# Reviewing an antibody Fv against a bacterial Crp-type protein

The target is a bacterial HTH crp-type domain-containing protein, possibly one domain of a longer chain. Its site spans strands, loops and neighbouring helices, mixing charged, polar and hydrophobic side chains.

Target sequence: MSPCQIVYFDANDFRTLIQRSPQLALNMIATMASLLQSLNQKIEDLSLREVTARLCRHLLTRARDEHGEVTDGVRVQLETTKSALAARLGTISETLSRTFKKLQQHGVVAVDRDQVTLLDCDQVQQVAEGDLKL

Starting Fv: VH: EVQLVESGGGLVQPGGSLRLSCAASGFTVSRPFMSWVRQAPGKGLEWVATIRGYDGKTYYLDSVKGRFTISRDSSKNTLYLQMNSLRAEDTAVYYCAPAKSQEGLYWGQGTLVTVSS VL: DIQMTQSPSSLSASVGDRVTITCKASQNINSLLAWYQQKPGKAPKTLIYLADRLQTGVPSRFSGSGSGTDFTLTISSLQPEDFATYFCLQEYSMPLTFGQGTKVEIK

Structure prediction before any mutation:
Amino acid sequence: MSPCQIVYFDANDFRTLIQRSPQLALNMIATMASLLQSLNQKIEDLSLREVTARLCRHLLTRARDEHGEVTDGVRVQLETTKSALAARLGTISETLSRTFKKLQQHGVVAVDRDQVTLLDCDQVQQVAEGDLKL
Amino acid sequence: EVQLVESGGGLVQPGGSLRLSCAASGFTVSRPFMSWVRQAPGKGLEWVATIRGYDGKTYYLDSVKGRFTISRDSSKNTLYLQMNSLRAEDTAVYYCAPAKSQEGLYWGQGTLVTVSS
Amino acid sequence: DIQMTQSPSSLSASVGDRVTITCKASQNINSLLAWYQQKPGKAPKTLIYLADRLQTGVPSRFSGSGSGTDFTLTISSLQPEDFATYFCLQEYSMPLTFGQGTKVEIK
Repeated sequence: MSPCQIVYFDANDFRTLIQRSPQLALNMIATMASLLQSLNQKIEDLSLREVTARLCRHLLTRARDEHGEVTDGVRVQLETTKSALAARLGTISETLSRTFKKLQQHGVVAVDRDQVTLLDCDQVQQVAEGDLKL
Repeated sequence: EVQLVESGGGLVQPGGSLRLSCAASGFTVSRPFMSWVRQAPGKGLEWVATIRGYDGKTYYLDSVKGRFTISRDSSKNTLYLQMNSLRAEDTAVYYCAPAKSQEGLYWGQGTLVTVSS
Repeated sequence: DIQMTQSPSSLSASVGDRVTITCKASQNINSLLAWYQQKPGKAPKTLIYLADRLQTGVPSRFSGSGSGTDFTLTISSLQPEDFATYFCLQEYSMPLTFGQGTKVEIK
């Protein structure tokens, strides 16, 4: 857990500050908005990493089921819609699409409609185990 | 648009050294497998070296191990091949290309290396 | 090491002919095979990747098929610009290995 700092103000002192300097209040609101944006980004990033790992675990399971082994170049057929796969992985279709795009950009998989080719099984395994962040 | 531009070739005497560069645009050299492939005059294509994007592991043709070093500089988006102890049989056009790509391989124009007395 | 055996080493054909080139791997390479075209004095050009996927900008008369050890490049109706040498490449394991090439000559 990352350390965080929380700043508290006495309500009366805060009201006095705002009355004397409205620009200070506007600056504080801007800072709070920026902090909220940063927290939203961190939550999204963490969720995407978890989805990526779950997708890779799913692909490894499918590869073993379809081919008996996990070697570079095996083709895995997705038997369900992207929406259904997203729900199974605990995410939404948009996040799943971004996950596939990231894996493709790193040369981990190749995607053609509902067929996924594992280009680099070492990477798929490492992502699935949480050992490699993409 | 993906573009690969090789440079650094030239005439060198046996035992000499050259460093080849491959400047990339439209993709990042540090993500995919990146390879050097060569073609001697009138001959077929021969794989020389590969660097794996995510961990930098390197692979070499047996005849160049210990003499050639593949590397990359992510800040310059450039792949390199350092060639030492050059021999006449290393004379070839050298190409860079990604390997194991979703979209297939793109080739640069090549750079000629001539090793001659 | 994986040996790639390409056949034939050369052929002559007429415009409009169906041309078939084969590539045989010494062991299973799944679908990690690509086909290239090279004209004299030019860099190789990718035609097919992942055994059967057509590279962007390549005419539809080119097609690839096969998996495992036996792979085929087909030109359904040979055109004058298809005069070239064709190579296969396995990308399954290092060292990466090319077939020896097939020279296609227009009769």

Residues are numbered sequentially along each chain, not by an antibody scheme. All structures and binding changes are computed rather than measured, reflecting how a structure prediction model rates each variant's interface. Each trial is compared with the baseline, the best design so far.

## 1. Heavy-chain 31 and light-chain 53

Heavy-chain R31N/light-chain R53H scores about level with the baseline and is not kept. Heavy-chain Asn31 gives up arginine's packing on target Gln105 but hydrogen-bonds to His106. Light-chain His53 removes a positive charge near target Arg75 and trades a hydrogen bond to Gln115 for one to Asp112. Gains and losses may cancel.

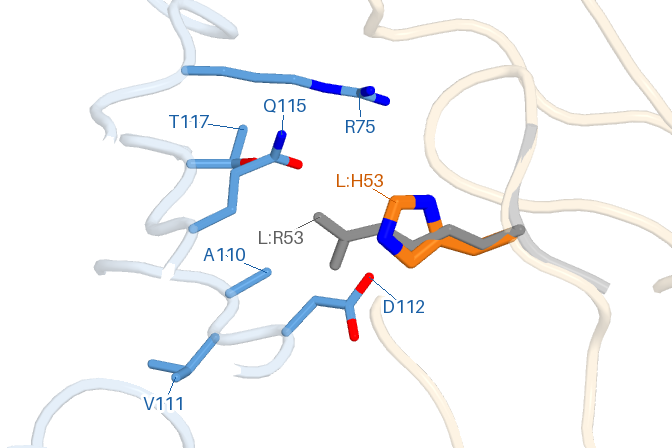
Light-chain R53H near target Arg75, Asp112 and Gln115, with the old side chain gray, the new one orange and target residues blue. The close-ups each come from a single predicted structure, whose polar contacts are dashed; the text goes by what most predictions agree on, which may be fewer bonds.

## 2. Heavy-chain 33 and light-chain 50

Heavy-chain F33V/light-chain L50V ranks far lower. In the baseline, heavy-chain Phe33 rests against target Asp120, and light-chain Leu50 covers target Thr117 and Leu119. Valine may be too short for either job, but the variant cannot be placed reliably and neither replacement is tested alone.

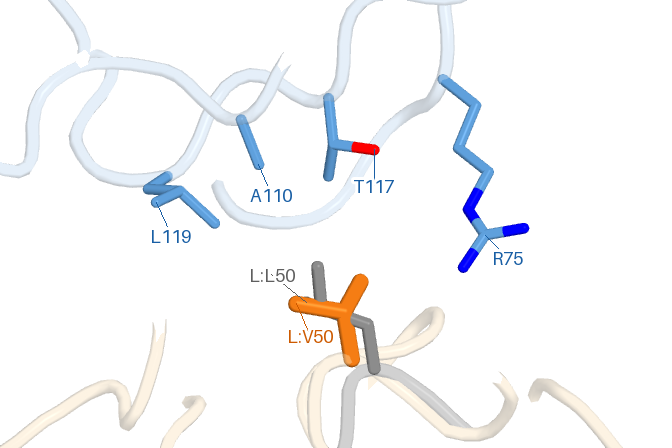
Light-chain L50V beside target Arg75, Thr117 and Leu119.

## 3. Heavy-chain 52 and 54

With heavy-chain R52G/Y54A, computed binding goes down sharply. Heavy-chain Arg52 forms a salt bridge with target Asp122, while heavy-chain Tyr54 hydrogen-bonds to target Gln126 and lies against Gln123 and Leu132. The new pose is uncertain, but glycine and alanine lack the charge, ring and hydroxyl those contacts use.

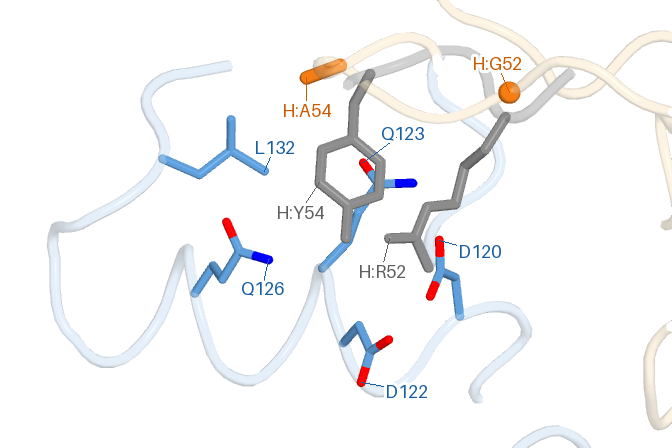
Heavy-chain R52G/Y54A overlaid on the baseline pose, near target Asp122, Gln123 and Gln126.

## 4. Light-chain 32

Light-chain L32V scores far below the baseline. Leucine fits against the target loop at Asp72 and Gly73, whereas valine yields no dependable pose. Both are hydrophobic, so the likely problem is valine's shorter reach or its branching close to the backbone.

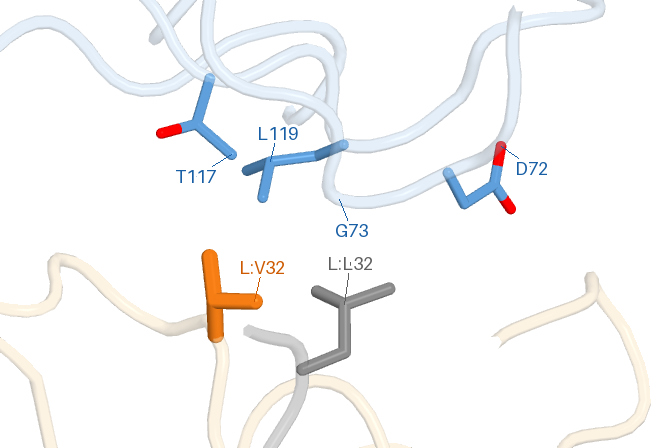
Light-chain L32V beside target Asp72 and Gly73.

## 5. Light-chain 30

Light-chain N30D ranks much lower. The asparagine hydrogen-bonds to target Thr71 and the Asp72 backbone, and the variant has no reliable placement. Aspartate is similar in shape but cannot donate a side-chain hydrogen bond, and its negative charge probably sits poorly near target Asp72.

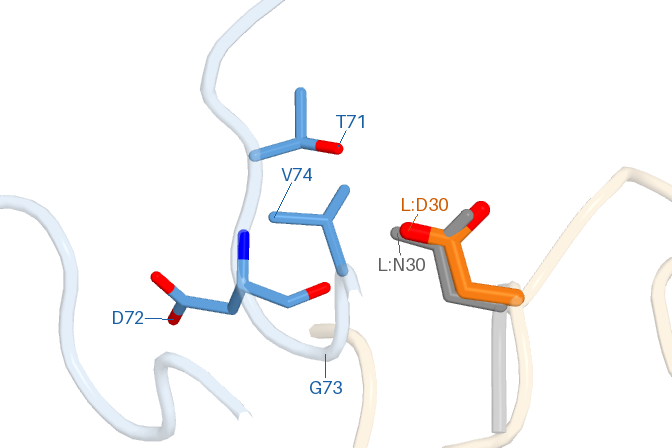
Light-chain N30D overlaid on the baseline pose, near target Thr71 and Asp72.

## 6. Heavy-chain 100 and light-chain 31

Heavy-chain K100Q/light-chain S31N sends computed binding steeply down, leaving the pose unresolved. Neutral glutamine cannot keep the salt bridge from heavy-chain Lys100 to target Asp72. That is a plausible cause, since light-chain Ser31 only grazes the target, but the two effects are not separated.

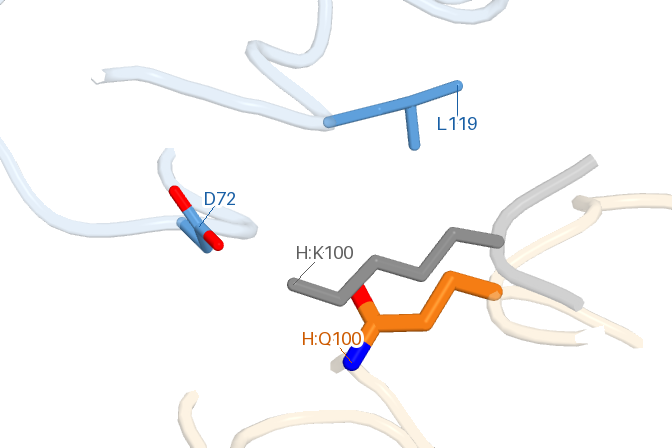
Heavy-chain K100Q overlaid on the baseline pose, near target Asp72 and Leu119.

## 7. Light-chain 52

Light-chain D52S scores below the baseline. Aspartate forms a salt bridge with target Arg75, which serine hardly reaches. Light-chain Arg53 also loses its hydrogen bond to target Gln115. A new bond from heavy-chain Arg31 to the target Gln105 backbone apparently does not compensate.

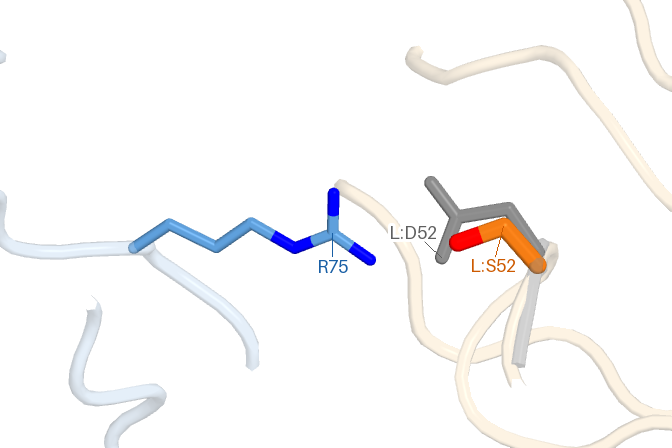
Light-chain D52S beside target Arg75.

## 8. Light-chain 32 and 52

Light-chain L32F/D52P ranks far lower, with no trustworthy pose. Proline removes the charge that pairs with target Arg75 and constrains the binder's loop. Phenylalanine may crowd target Asp72 and Gly73, where leucine fits. Either could explain the drop.

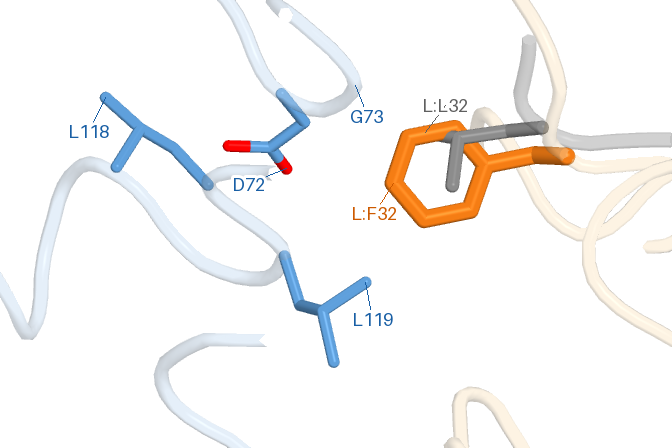
Light-chain L32F beside target Asp72, Gly73 and Leu119.

## 9. Light-chain 52 and 92

After light-chain D52Y/Y92M, computed binding goes far down and the new contacts are uncertain. The salt bridge to target Arg75 again loses its acid. Light-chain Tyr92 only brushes target Thr71 and Asp72, though its replacement may contribute too.

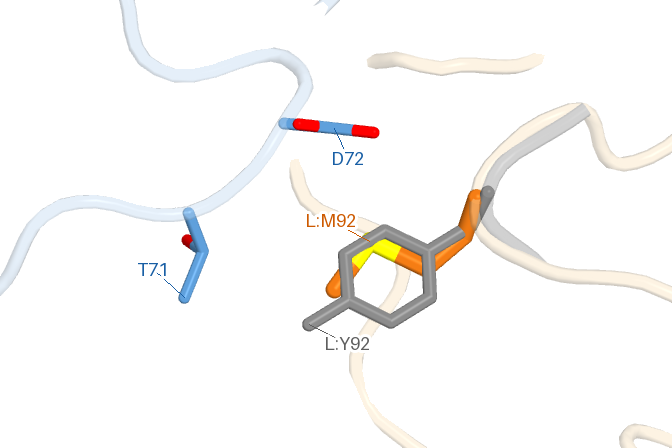
Light-chain Y92M overlaid on the baseline pose, near target Thr71 and Asp72.

## 10. Heavy-chain 52 and light-chain 92

Heavy-chain R52V/light-chain Y92F scores far below the baseline and cannot be placed with confidence. Valine cannot pair with target Asp122 as arginine does, while the light-chain replacement removes just a hydroxyl at the interface's edge. The lost charge seems the likelier cause, but it is not isolated.

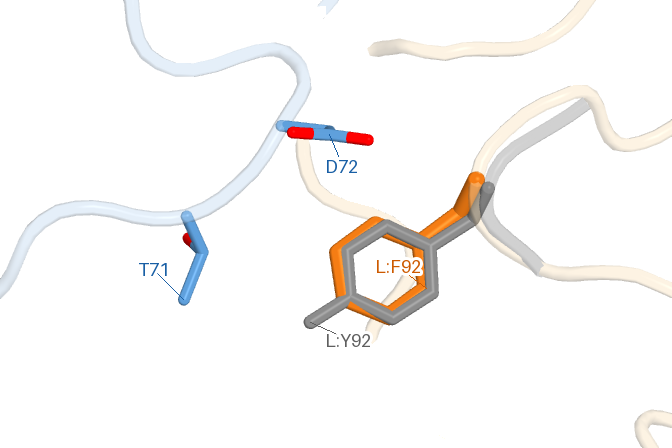
Light-chain Y92F overlaid on the baseline pose, near target Thr71 and Asp72.

## 11. Heavy-chain 31 and light-chain 50

Heavy-chain R31W/light-chain L50Q ranks much lower, and no clear pose emerges. Rigid tryptophan may fit poorly where arginine lies along target Gln105 and His106. Polar glutamine may be a poor substitute for leucine against target Thr117 and Leu119.

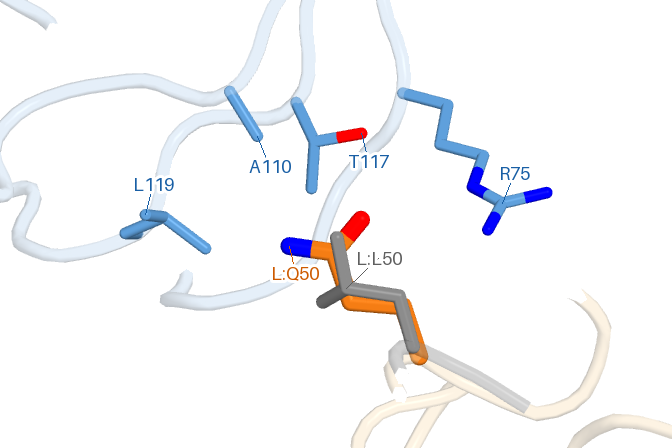
Light-chain L50Q overlaid on the baseline pose, near target Thr117 and Leu119.

## 12. Light-chain 31

Light-chain S31Y scores above the starting design and becomes the baseline. Serine scarcely meets target Gly73 and Arg75, whereas tyrosine packs against Arg75. An aromatic ring offers a broad surface for arginine's flat, charged group, which plausibly explains the gain.

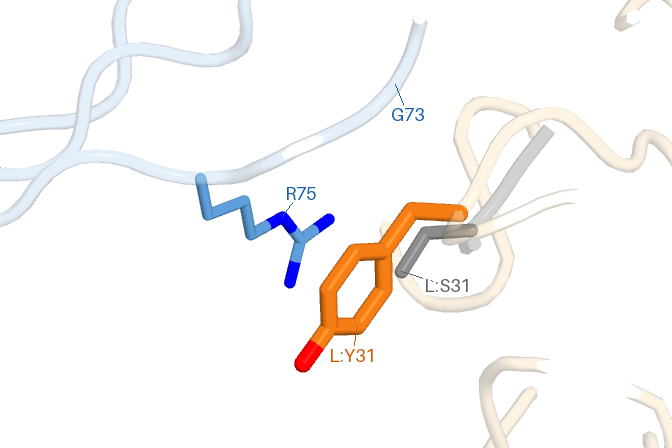
Light-chain S31Y beside target Gly73 and Arg75.

## 13. Light-chain 31

With light-chain Y31T, computed binding goes down, so tyrosine stays. Threonine still contacts target Arg75 and hydrogen-bonds to the Gly73 backbone. This suggests that the ring's larger surface is worth more here than a small polar contact.

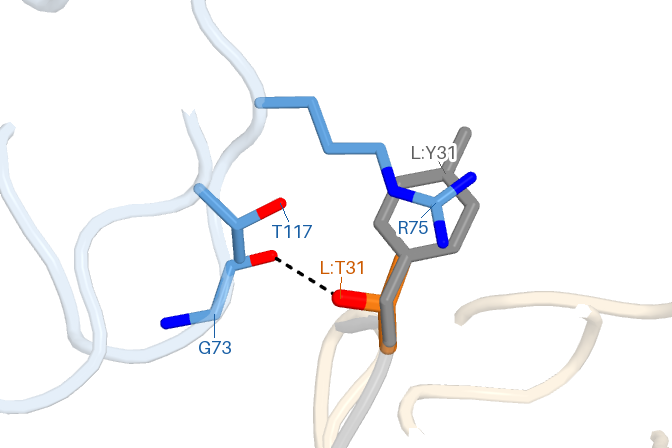
Light-chain Y31T beside target Gly73, Arg75 and Thr117.

## 14. Heavy-chain 32 and light-chain 53

Heavy-chain P32L/light-chain R53K ranks higher, and both replacements carry forward. Heavy-chain Leu32 rests on target His106, which proline hardly reaches. Light-chain Lys53 keeps the arginine's contacts in the current baseline: a salt bridge to target Asp112, a hydrogen bond to Gln115 and proximity to like-charged Arg75. Elsewhere, heavy-chain Gln102 shifts from target Ala110 to Leu119, and heavy-chain Arg31 loses a hydrogen bond to target Gln105. The new packing may help, but neither replacement can be credited alone.

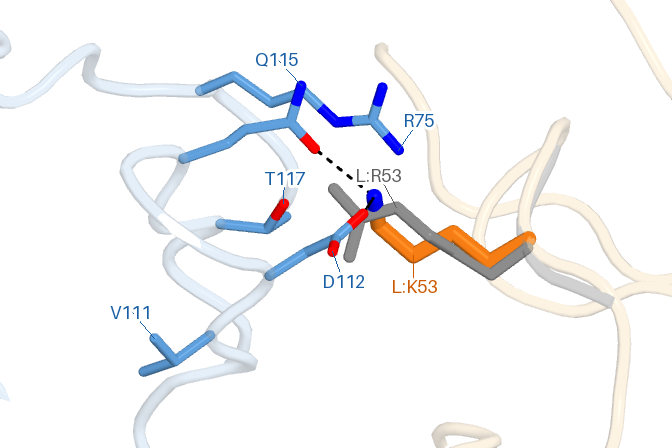
Light-chain R53K beside target Arg75, Asp112 and Gln115.

## 15. Heavy-chain 100 and light-chain 92

With heavy-chain K100R/light-chain Y92K, computed binding goes up, making this the baseline. Heavy-chain Arg100 keeps lysine's salt bridge to target Asp72 and hydrogen bond to the Leu119 backbone, while its packing moves from Leu119 to Asp72. Light-chain Lys92 remains peripheral, though its charge may suit that nearby acid. Light-chain Asn30 gains contact with target Val74, and heavy-chain Leu32 loses its packing on target His106. These small shifts do not reveal which replacement matters.

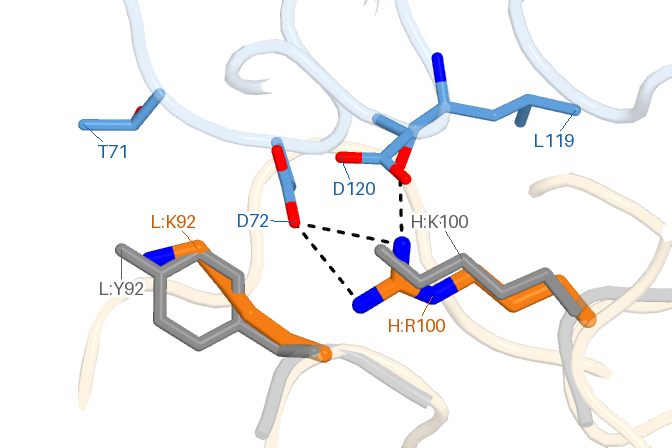
Heavy-chain K100R/light-chain Y92K near target Thr71, Asp72 and Leu119.

## 16. Light-chain 30 and 31

Light-chain N30Q/Y31K scores far below the baseline, without a reliable pose. Glutamine's extra length may misalign the hydrogen bonds that asparagine makes to target Thr71 and Asp72. Lysine replaces the ring against target Arg75 with a potentially repulsive charge.

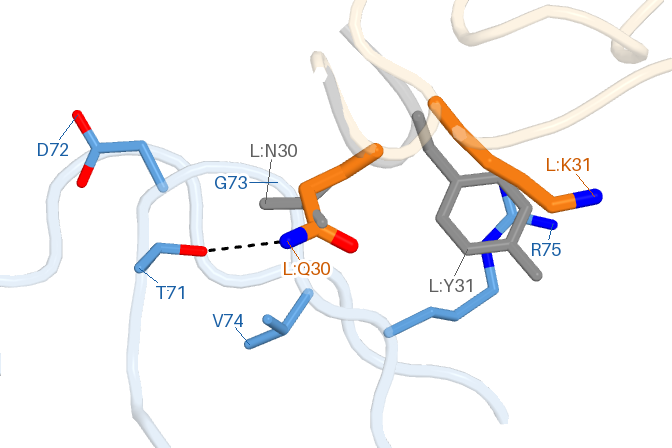
Light-chain N30Q/Y31K near target Thr71, Asp72 and Arg75.

## 17. Heavy-chain 33

Heavy-chain F33R ranks about the same, and the baseline keeps phenylalanine. Arginine exchanges packing on target Asp120 for salt bridges with Asp72 and Asp120. The cost of stripping water from these charges may offset their attraction.

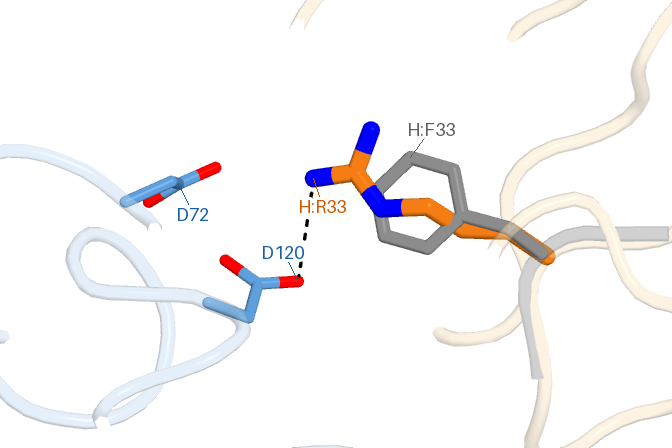
Heavy-chain F33R beside target Asp72 and Asp120.

## The resulting design

The best design comes from trial 15 and ranks far above the start, with a confidently predicted interface. It carries heavy-chain P32L/K100R and light-chain S31Y/R53K/Y92K.

Final Fv: VH: EVQLVESGGGLVQPGGSLRLSCAASGFTVSRLFMSWVRQAPGKGLEWVATIRGYDGKTYYLDSVKGRFTISRDSSKNTLYLQMNSLRAEDTAVYYCAPARSQEGLYWGQGTLVTVSS VL: DIQMTQSPSSLSASVGDRVTITCKASQNINYLLAWYQQKPGKAPKTLIYLADKLQTGVPSRFSGSGSGTDFTLTISSLQPEDFATYFCLQEKSMPLTFGQGTKVEIK

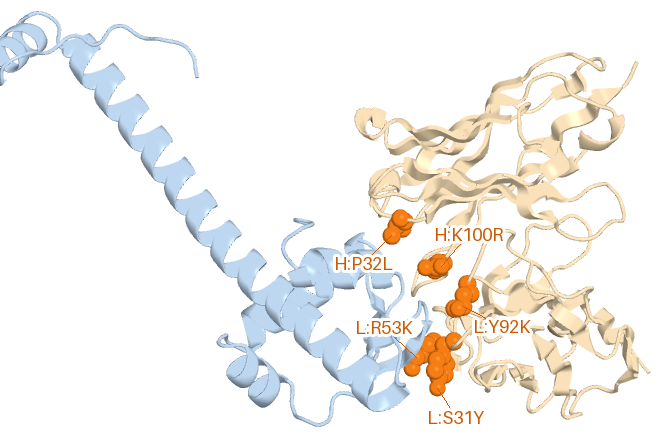
The final complex, with the target pale blue, the binder pale orange and side chains that differ from the start as orange spheres.

## What the target wants

Around target Thr71 to Gly73, the predictions favor a close fit from light-chain Asn30 and Leu32, with a positive side chain at heavy-chain 100 to pair with target Asp72. At target Arg75, they favor an aromatic ring at light-chain 31 and an acid at light-chain 52. Light-chain Leu50 supplies hydrophobic cover for target Thr117 and Leu119, and light-chain Lys53 pairs with target Asp112.

Toward the helices, heavy-chain Tyr54 supplies packing and hydrogen bonds to target Asp122 and Gln126. Heavy-chain Arg52 is prudent to keep, although it is replaced only in pairs and its salt bridge is absent from the final model. Heavy-chain 33 accepts phenylalanine or arginine.

The predictions argue against an acid at light-chain 30, a shorter side chain at light-chain 32, a small residue at light-chain 31 and loss of the charge at light-chain 52. They favor preserving these close contacts while exploring lightly engaged neighbours, since every gain includes a replacement at such a position.